The target is a bacterial arsenate reductase.

Target sequence: MTQATIYHNPRCSKSRKTLQILQDQGISIHEIRYLETPPTRDELGALCQAMAIEPQQLIRTGESLFKELGLSITDPKSRIEWLSILVDNPKLIERPIVRVCEQVVIGRPPEKVLSIL

Starting binder sequence: PEPPYYSRPKNAAQRRFLRVADRQYDRHYGKVPEGSAALELGDRLYAELVYIFFTARSEEEALRRFERLARREGSPFVRALVAALRQ

Predicted structure:
Amino acid sequence: MTQATIYHNPRCSKSRKTLQILQDQGISIHEIRYLETPPTRDELGALCQAMAIEPQQLIRTGESLFKELGLSITDPKSRIEWLSILVDNPKLIERPIVRVCEQVVIGRPPEKVLSIL
Amino acid sequence: PEPPYYSRPKNAAQRRFLRVADRQYDRHYGKVPEGSAALELGDRLYAELVYIFFTARSEEEALRRFERLARREGSPFVRALVAALRQ
């Protein structure tokens, strides 16, 4: 049985549309409200690795919290340091993240999720 | 709700299309600001391309429809997608 995990923000239209696409497939969906239940550092690291991206690429740099924390994506921080920042400040995590088996995408646009189904 | 045209890819051509479309979208829109008219257009075009490719009777038909879409919209993204798929 195919199961999709979606790191979901119900206040985000792209996250809602991505969830709708998954629901229309009739597959099992594991929804994680990551703002309430942030992923672990290891989990987030595995998601980045599956997407072949660095944690900085997962940051919502337009989010006011990013500037309030005095952060820059060019800061000389380690991978673990960046992951810890995202876990501690989940509003900074780009959404939605969708995982099916070993494949992960960000549903922006929502239809990208089709590539891993 | 109506049955989704968003079914899982059924063949290698559809899987390749999705990989190529994903890459071209990111190249053209990956750094475009959230909420911009350009990004909204890119998102609509992506959805239309997926619809066309999954409903066309052949890849040749899909590519002809993509070419018409590229001309109608003046879209470098769609033109680049067609070029990449023809390789």

Every structure and every change in binding described here is a computed prediction rather than a measurement.

## Round 1: L18A

Q: Is the L18A variant predicted to bind more tightly or more loosely than the starting binder, our first reference?

A: Far more loosely. L18, in the binder's first helix, rests against target L114 and S115. With alanine, the model finds no convincing placement for the binder. A methyl group is probably too small to fill this hydrophobic contact.

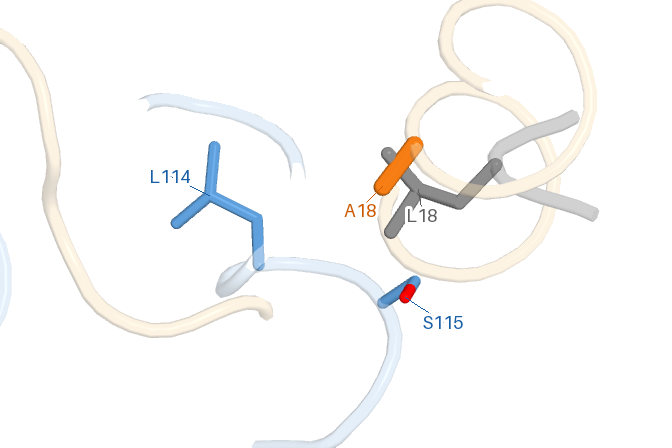
L18A beside target L114 and S115, with the old side chain gray, the new one orange and target residues blue. Here and below, any dashes link polar atoms that lie close in one sampled model; some don't hold up in repeat predictions, and the text doesn't count them.

## Round 2: D26I

Q: Suppose D26I is introduced. What happens to predicted binding?

A: It weakens greatly. D26, also in the first helix, forms a salt bridge with target K112. Isoleucine has no charge to offer that lysine, which may be why the binder's position becomes uncertain.

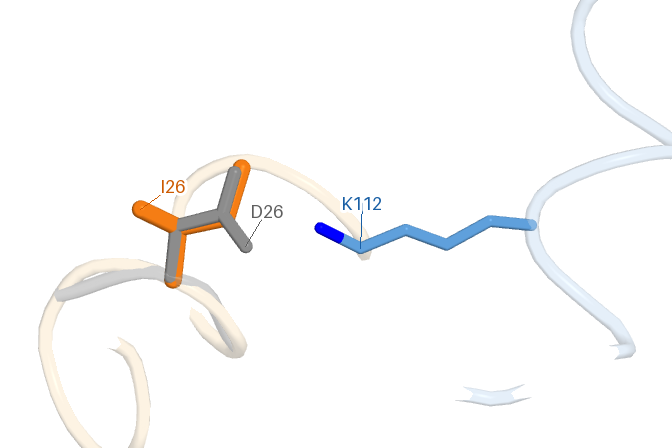
D26I near target K112, with the variant laid onto the earlier design's pose.

## Round 3: Y46M

Q: Is Y46M expected to increase affinity?

A: Yes, an increase is expected. Y46, in the binder's second helix, touches target P109 and E111; methionine keeps the P109 contact. Binder V50 now reaches E111, while binder Y25 loses touch with target K112. A slimmer, flexible side chain may let the helix settle more comfortably. Y46M enters the reference.

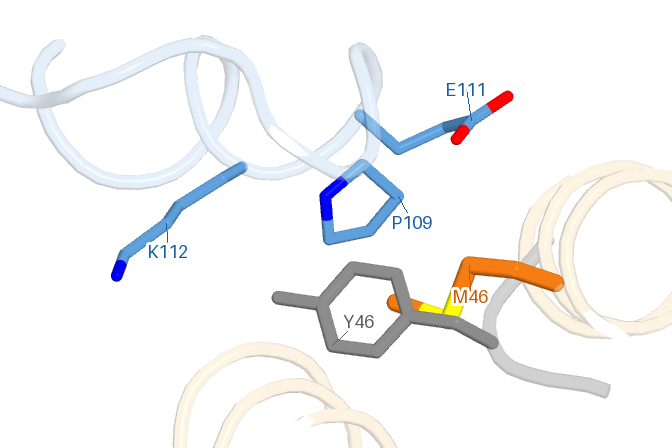
Y46M with target P109, E111 and K112.

## Round 4: Y25K

Q: Does binding survive Y25K intact?

A: No, it is predicted to weaken sharply. Y25, in the first helix, lies against target P109, and with lysine no reliable complex emerges. Aromatic rings pair well with proline. Lysine likely gives up that fit while bringing positive charge near target K14 and R108.

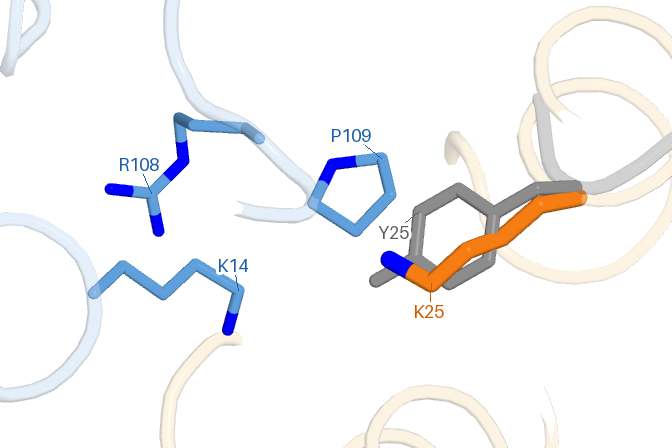
Y25K near target K14, R108 and P109, with the variant laid onto the earlier design's pose.

## Round 5: Y6F

Q: Should Y6F bind more tightly or more loosely than the reference?

A: Far more loosely, by prediction. Y6, in a binder loop, hydrogen bonds to target K17 and E111, nestles against both and I21, and bonds to target Q25 through its backbone. With phenylalanine, the binder has no dependable placement. The missing hydroxyl is an obvious suspect, but one substitution cannot establish that it is required.

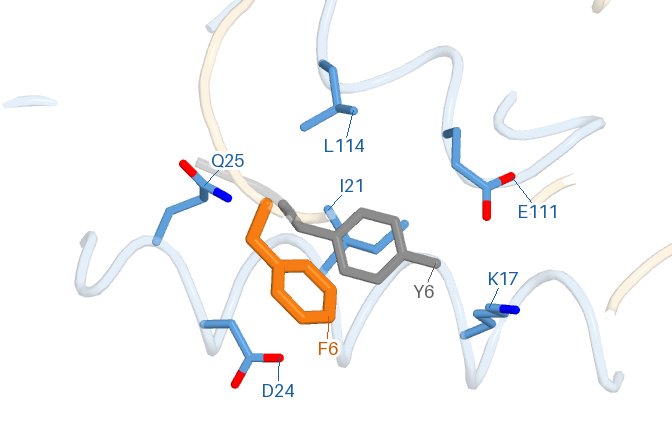
Y6F with target K17, I21, D24, Q25, E111 and L114.

## Round 6: A47H

Q: Suppose we make A47H. What becomes of binding?

A: The model expects little change. A47, in the second helix, only grazes target K17 and E111. Histidine adds a hydrogen bond to E111, but perhaps that merely repays the cost of displacing water from the two polar groups. The reference keeps alanine.

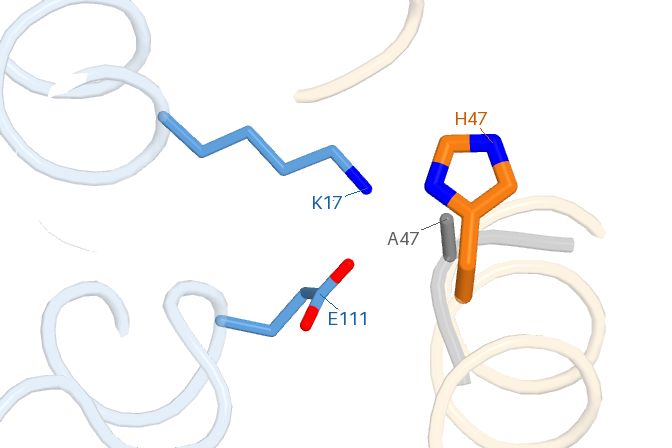
A47H with target K17 and E111.

## Round 7: Y25P

Q: Is Y25P expected to raise affinity?

A: No, a large decrease is expected. The binder's ring against target P109 is removed again, and the model cannot settle on a complex. Proline also lacks the backbone NH that a helix uses for hydrogen bonding, so it may distort the first helix.

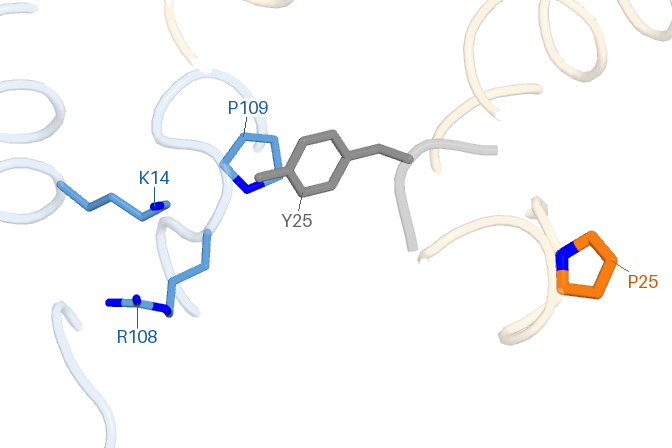
Y25P near target K14, R108 and P109, with the variant laid onto the earlier design's pose.

## Round 8: L39K

Q: Does binding come through L39K intact?

A: No, it weakens in the model. At this second-helix position, neither leucine nor lysine makes a lasting contact with the target. Elsewhere, binder E34 trades its salt bridge to target R95 for one to K14 and leans against R108, while binder D22 gains a hydrogen bond to target S115. These shifts do not clearly explain the loss, though repulsion between the new lysine and target K14 is plausible.

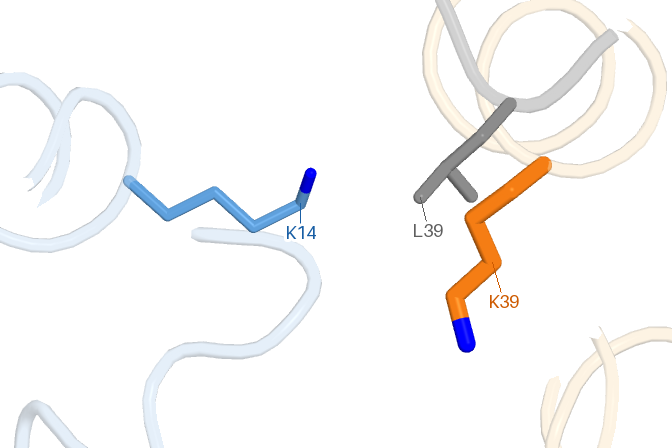
L39K near target K14.

## Round 9: A47S

Q: Is predicted binding tighter or looser with A47S than with the reference?

A: Much looser. Alanine only brushes target K17 and E111, yet serine leaves the binder without a credible placement. Since histidine is tolerated here, neither added size nor polarity alone accounts for this. Serine's weaker preference for helices might matter, but the contacts offer no explanation.

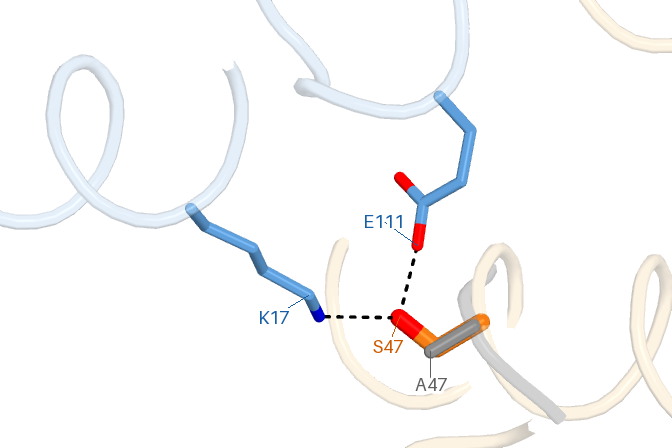
A47S with target K17 and E111.

## Round 10: L39E

Q: Suppose L39E is introduced. How does binding respond?

A: It is predicted to improve greatly. Where leucine has no steady partner, glutamate lies against target K14 and forms salt bridges with K14 and R108. Binder E34 releases R108 and pairs with target R60. Together with L39K, this suggests that the basic patch rewards negative charge and penalizes positive charge. L39E joins Y46M in the reference.

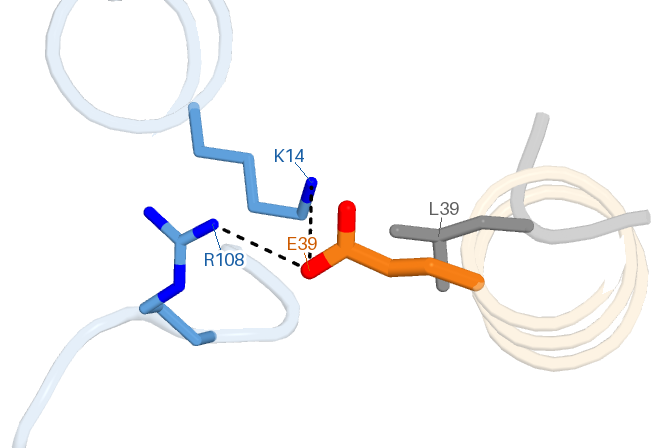
L39E with target K14 and R108.

## Round 11: D22F

Q: Should we expect D22F to increase affinity?

A: Yes, the model predicts a gain. D22, in the first helix, touches target K112, but the salt bridge it makes in the starting design is absent in this reference. Phenylalanine keeps the contact and extends across target P109 and E111. Its ring probably benefits from covering the proline and the nonpolar stems of the charged residues. D22F is carried forward.

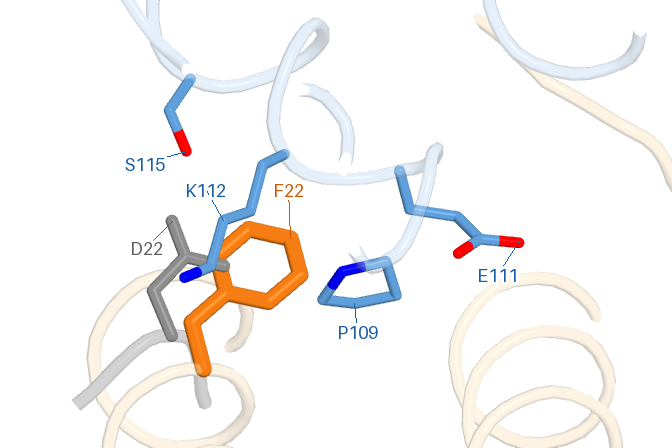
D22F with target P109, E111, K112 and S115.

## Round 12: E34F

Q: Does binding survive E34F?

A: No, the computed loss is large. E34, in the loop between the binder's first and second helices, forms salt bridges with target R60 and R95. Phenylalanine loses them and only skims target R108. These loop arginines appear to need an acidic partner.

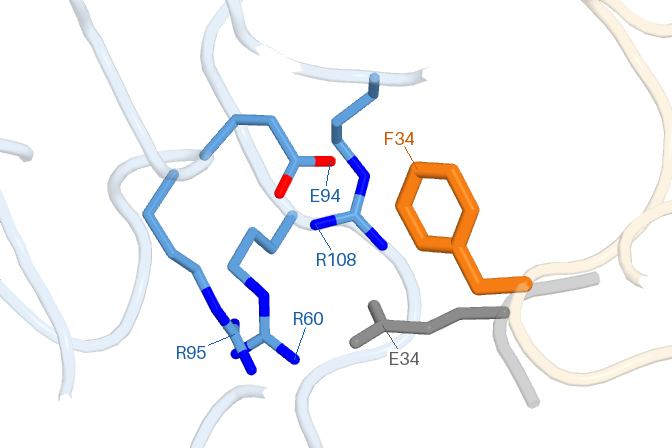
E34F with target R60, E94, R95 and R108.

## Round 13: Y25L

Q: Does Y25L tighten or loosen binding relative to the reference?

A: It is predicted to loosen it. Leucine still meets target P109, but binder D26 loses its salt bridge to target K112, and binder E39 no longer lies snugly against target K14. Leucine seems a partial substitute, preserving a defined complex where lysine and proline do not, while tyrosine may position its neighbours better. The reference keeps Y25.

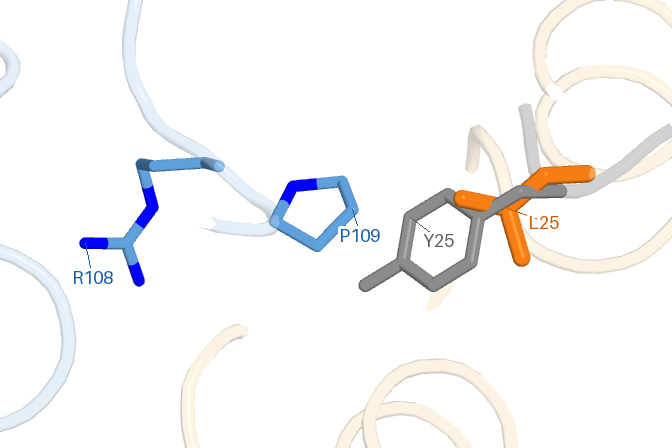
Y25L with target R108 and P109.

## Round 14: V50I

Q: Suppose V50I is made. What happens to binding?

A: Hardly any change is predicted. Valine and isoleucine at this second-helix position both sit against target E111. The extra carbon finds no new partner, which probably explains the tie. Valine stays.

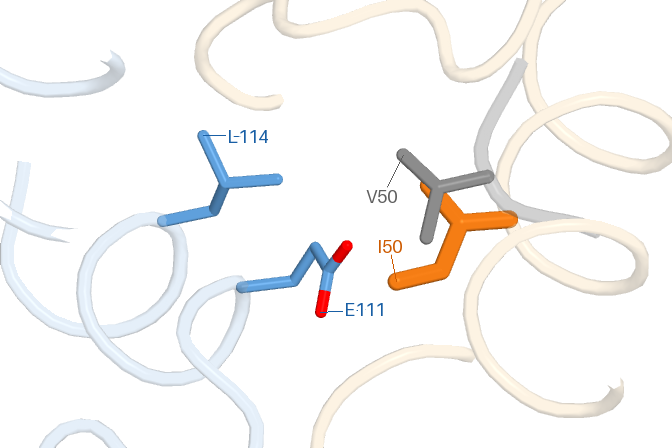
V50I with target E111 and L114.

## Round 15: Y6L

Q: Is Y6L expected to increase affinity?

A: No, it is expected to stay about the same. In this reference, binder Y6 touches target I21, E111 and L114 and hydrogen bonds to E111. Leucine retains only the I21 contact and the backbone bond to target Q25. The hydroxyl is therefore dispensable, at least here, and the contacts do not explain why Y6F fares so differently in an earlier reference. Tyrosine is retained.

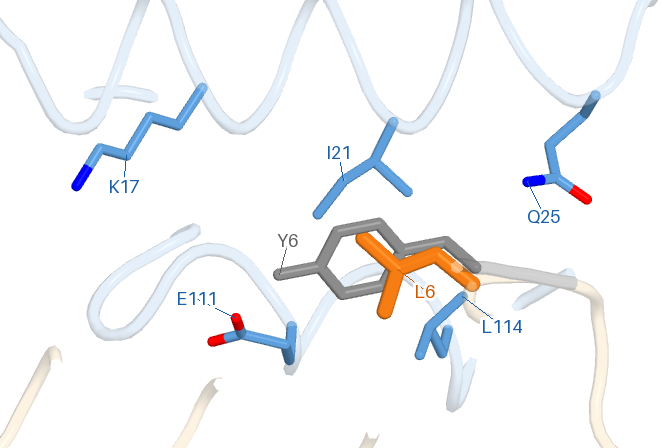
Y6L with target K17, I21, Q25, E111 and L114.

## Round 16: E39Y

Q: Does binding remain intact with E39Y?

A: No, predicted binding weakens. Tyrosine still rests against target K14 and hydrogen bonds to R108, but glutamate's salt bridges to both are gone. Binder Y25 gains a hydrogen bond to K14, while binder R8 loses its backbone bond to target Q25 and binder L18 parts from target L114. As with leucine and lysine, the lack of negative charge is the likely weakness. E39 stays.

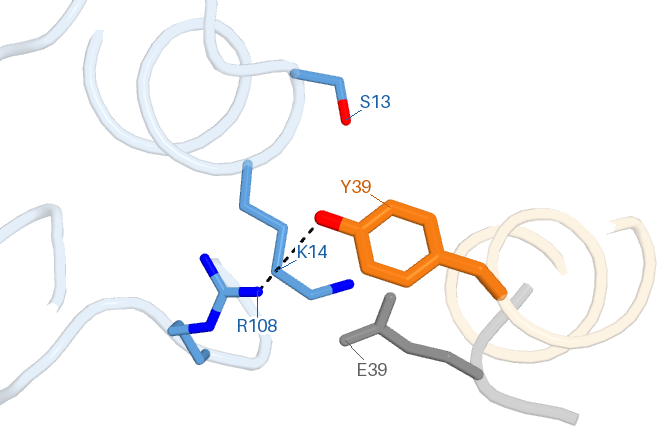
E39Y with target S13, K14 and R108.

## The resulting design

The best design carries D22F+L39E+Y46M. It is predicted to bind far better than the starting binder, with a confidently modelled interface.

Final binder sequence: PEPPYYSRPKNAAQRRFLRVAFRQYDRHYGKVPEGSAAEELGDRLMAELVYIFFTARSEEEALRRFERLARREGSPFVRALVAALRQ

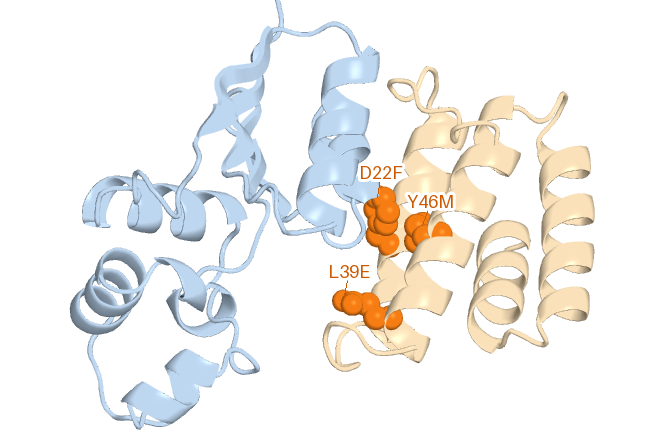
The whole final complex, with the target pale blue, the binder pale orange and the side chains that differ from the start as orange spheres.

## What this target wants from a binder

The predictions favor acidic side chains facing the target's basic residues. Binder E39 pairs with target K14 and R108, binder E34 with R60 and R95, and binder D26 with K112. Binder D43 also pairs with K14, though it is not tested.

Around target P109 and E111, they favor nonpolar coverage: aromatic rings at binder positions 22 and 25, methionine over tyrosine at 46, and valine or isoleucine at 50. Binder L18 supplies hydrophobic bulk against target L114. The binder's opening loop meets target I21 through position 6, where tyrosine or leucine serves, and holds target Q25 through backbone hydrogen bonds.

The predictions argue against making binder positions 26 or 34 hydrophobic, putting lysine or tyrosine at 39, shrinking L18 to alanine, or replacing Y25, especially with lysine or proline. Y6F and A47S are also disfavored for unclear reasons, so even a conservative mutation needs checking.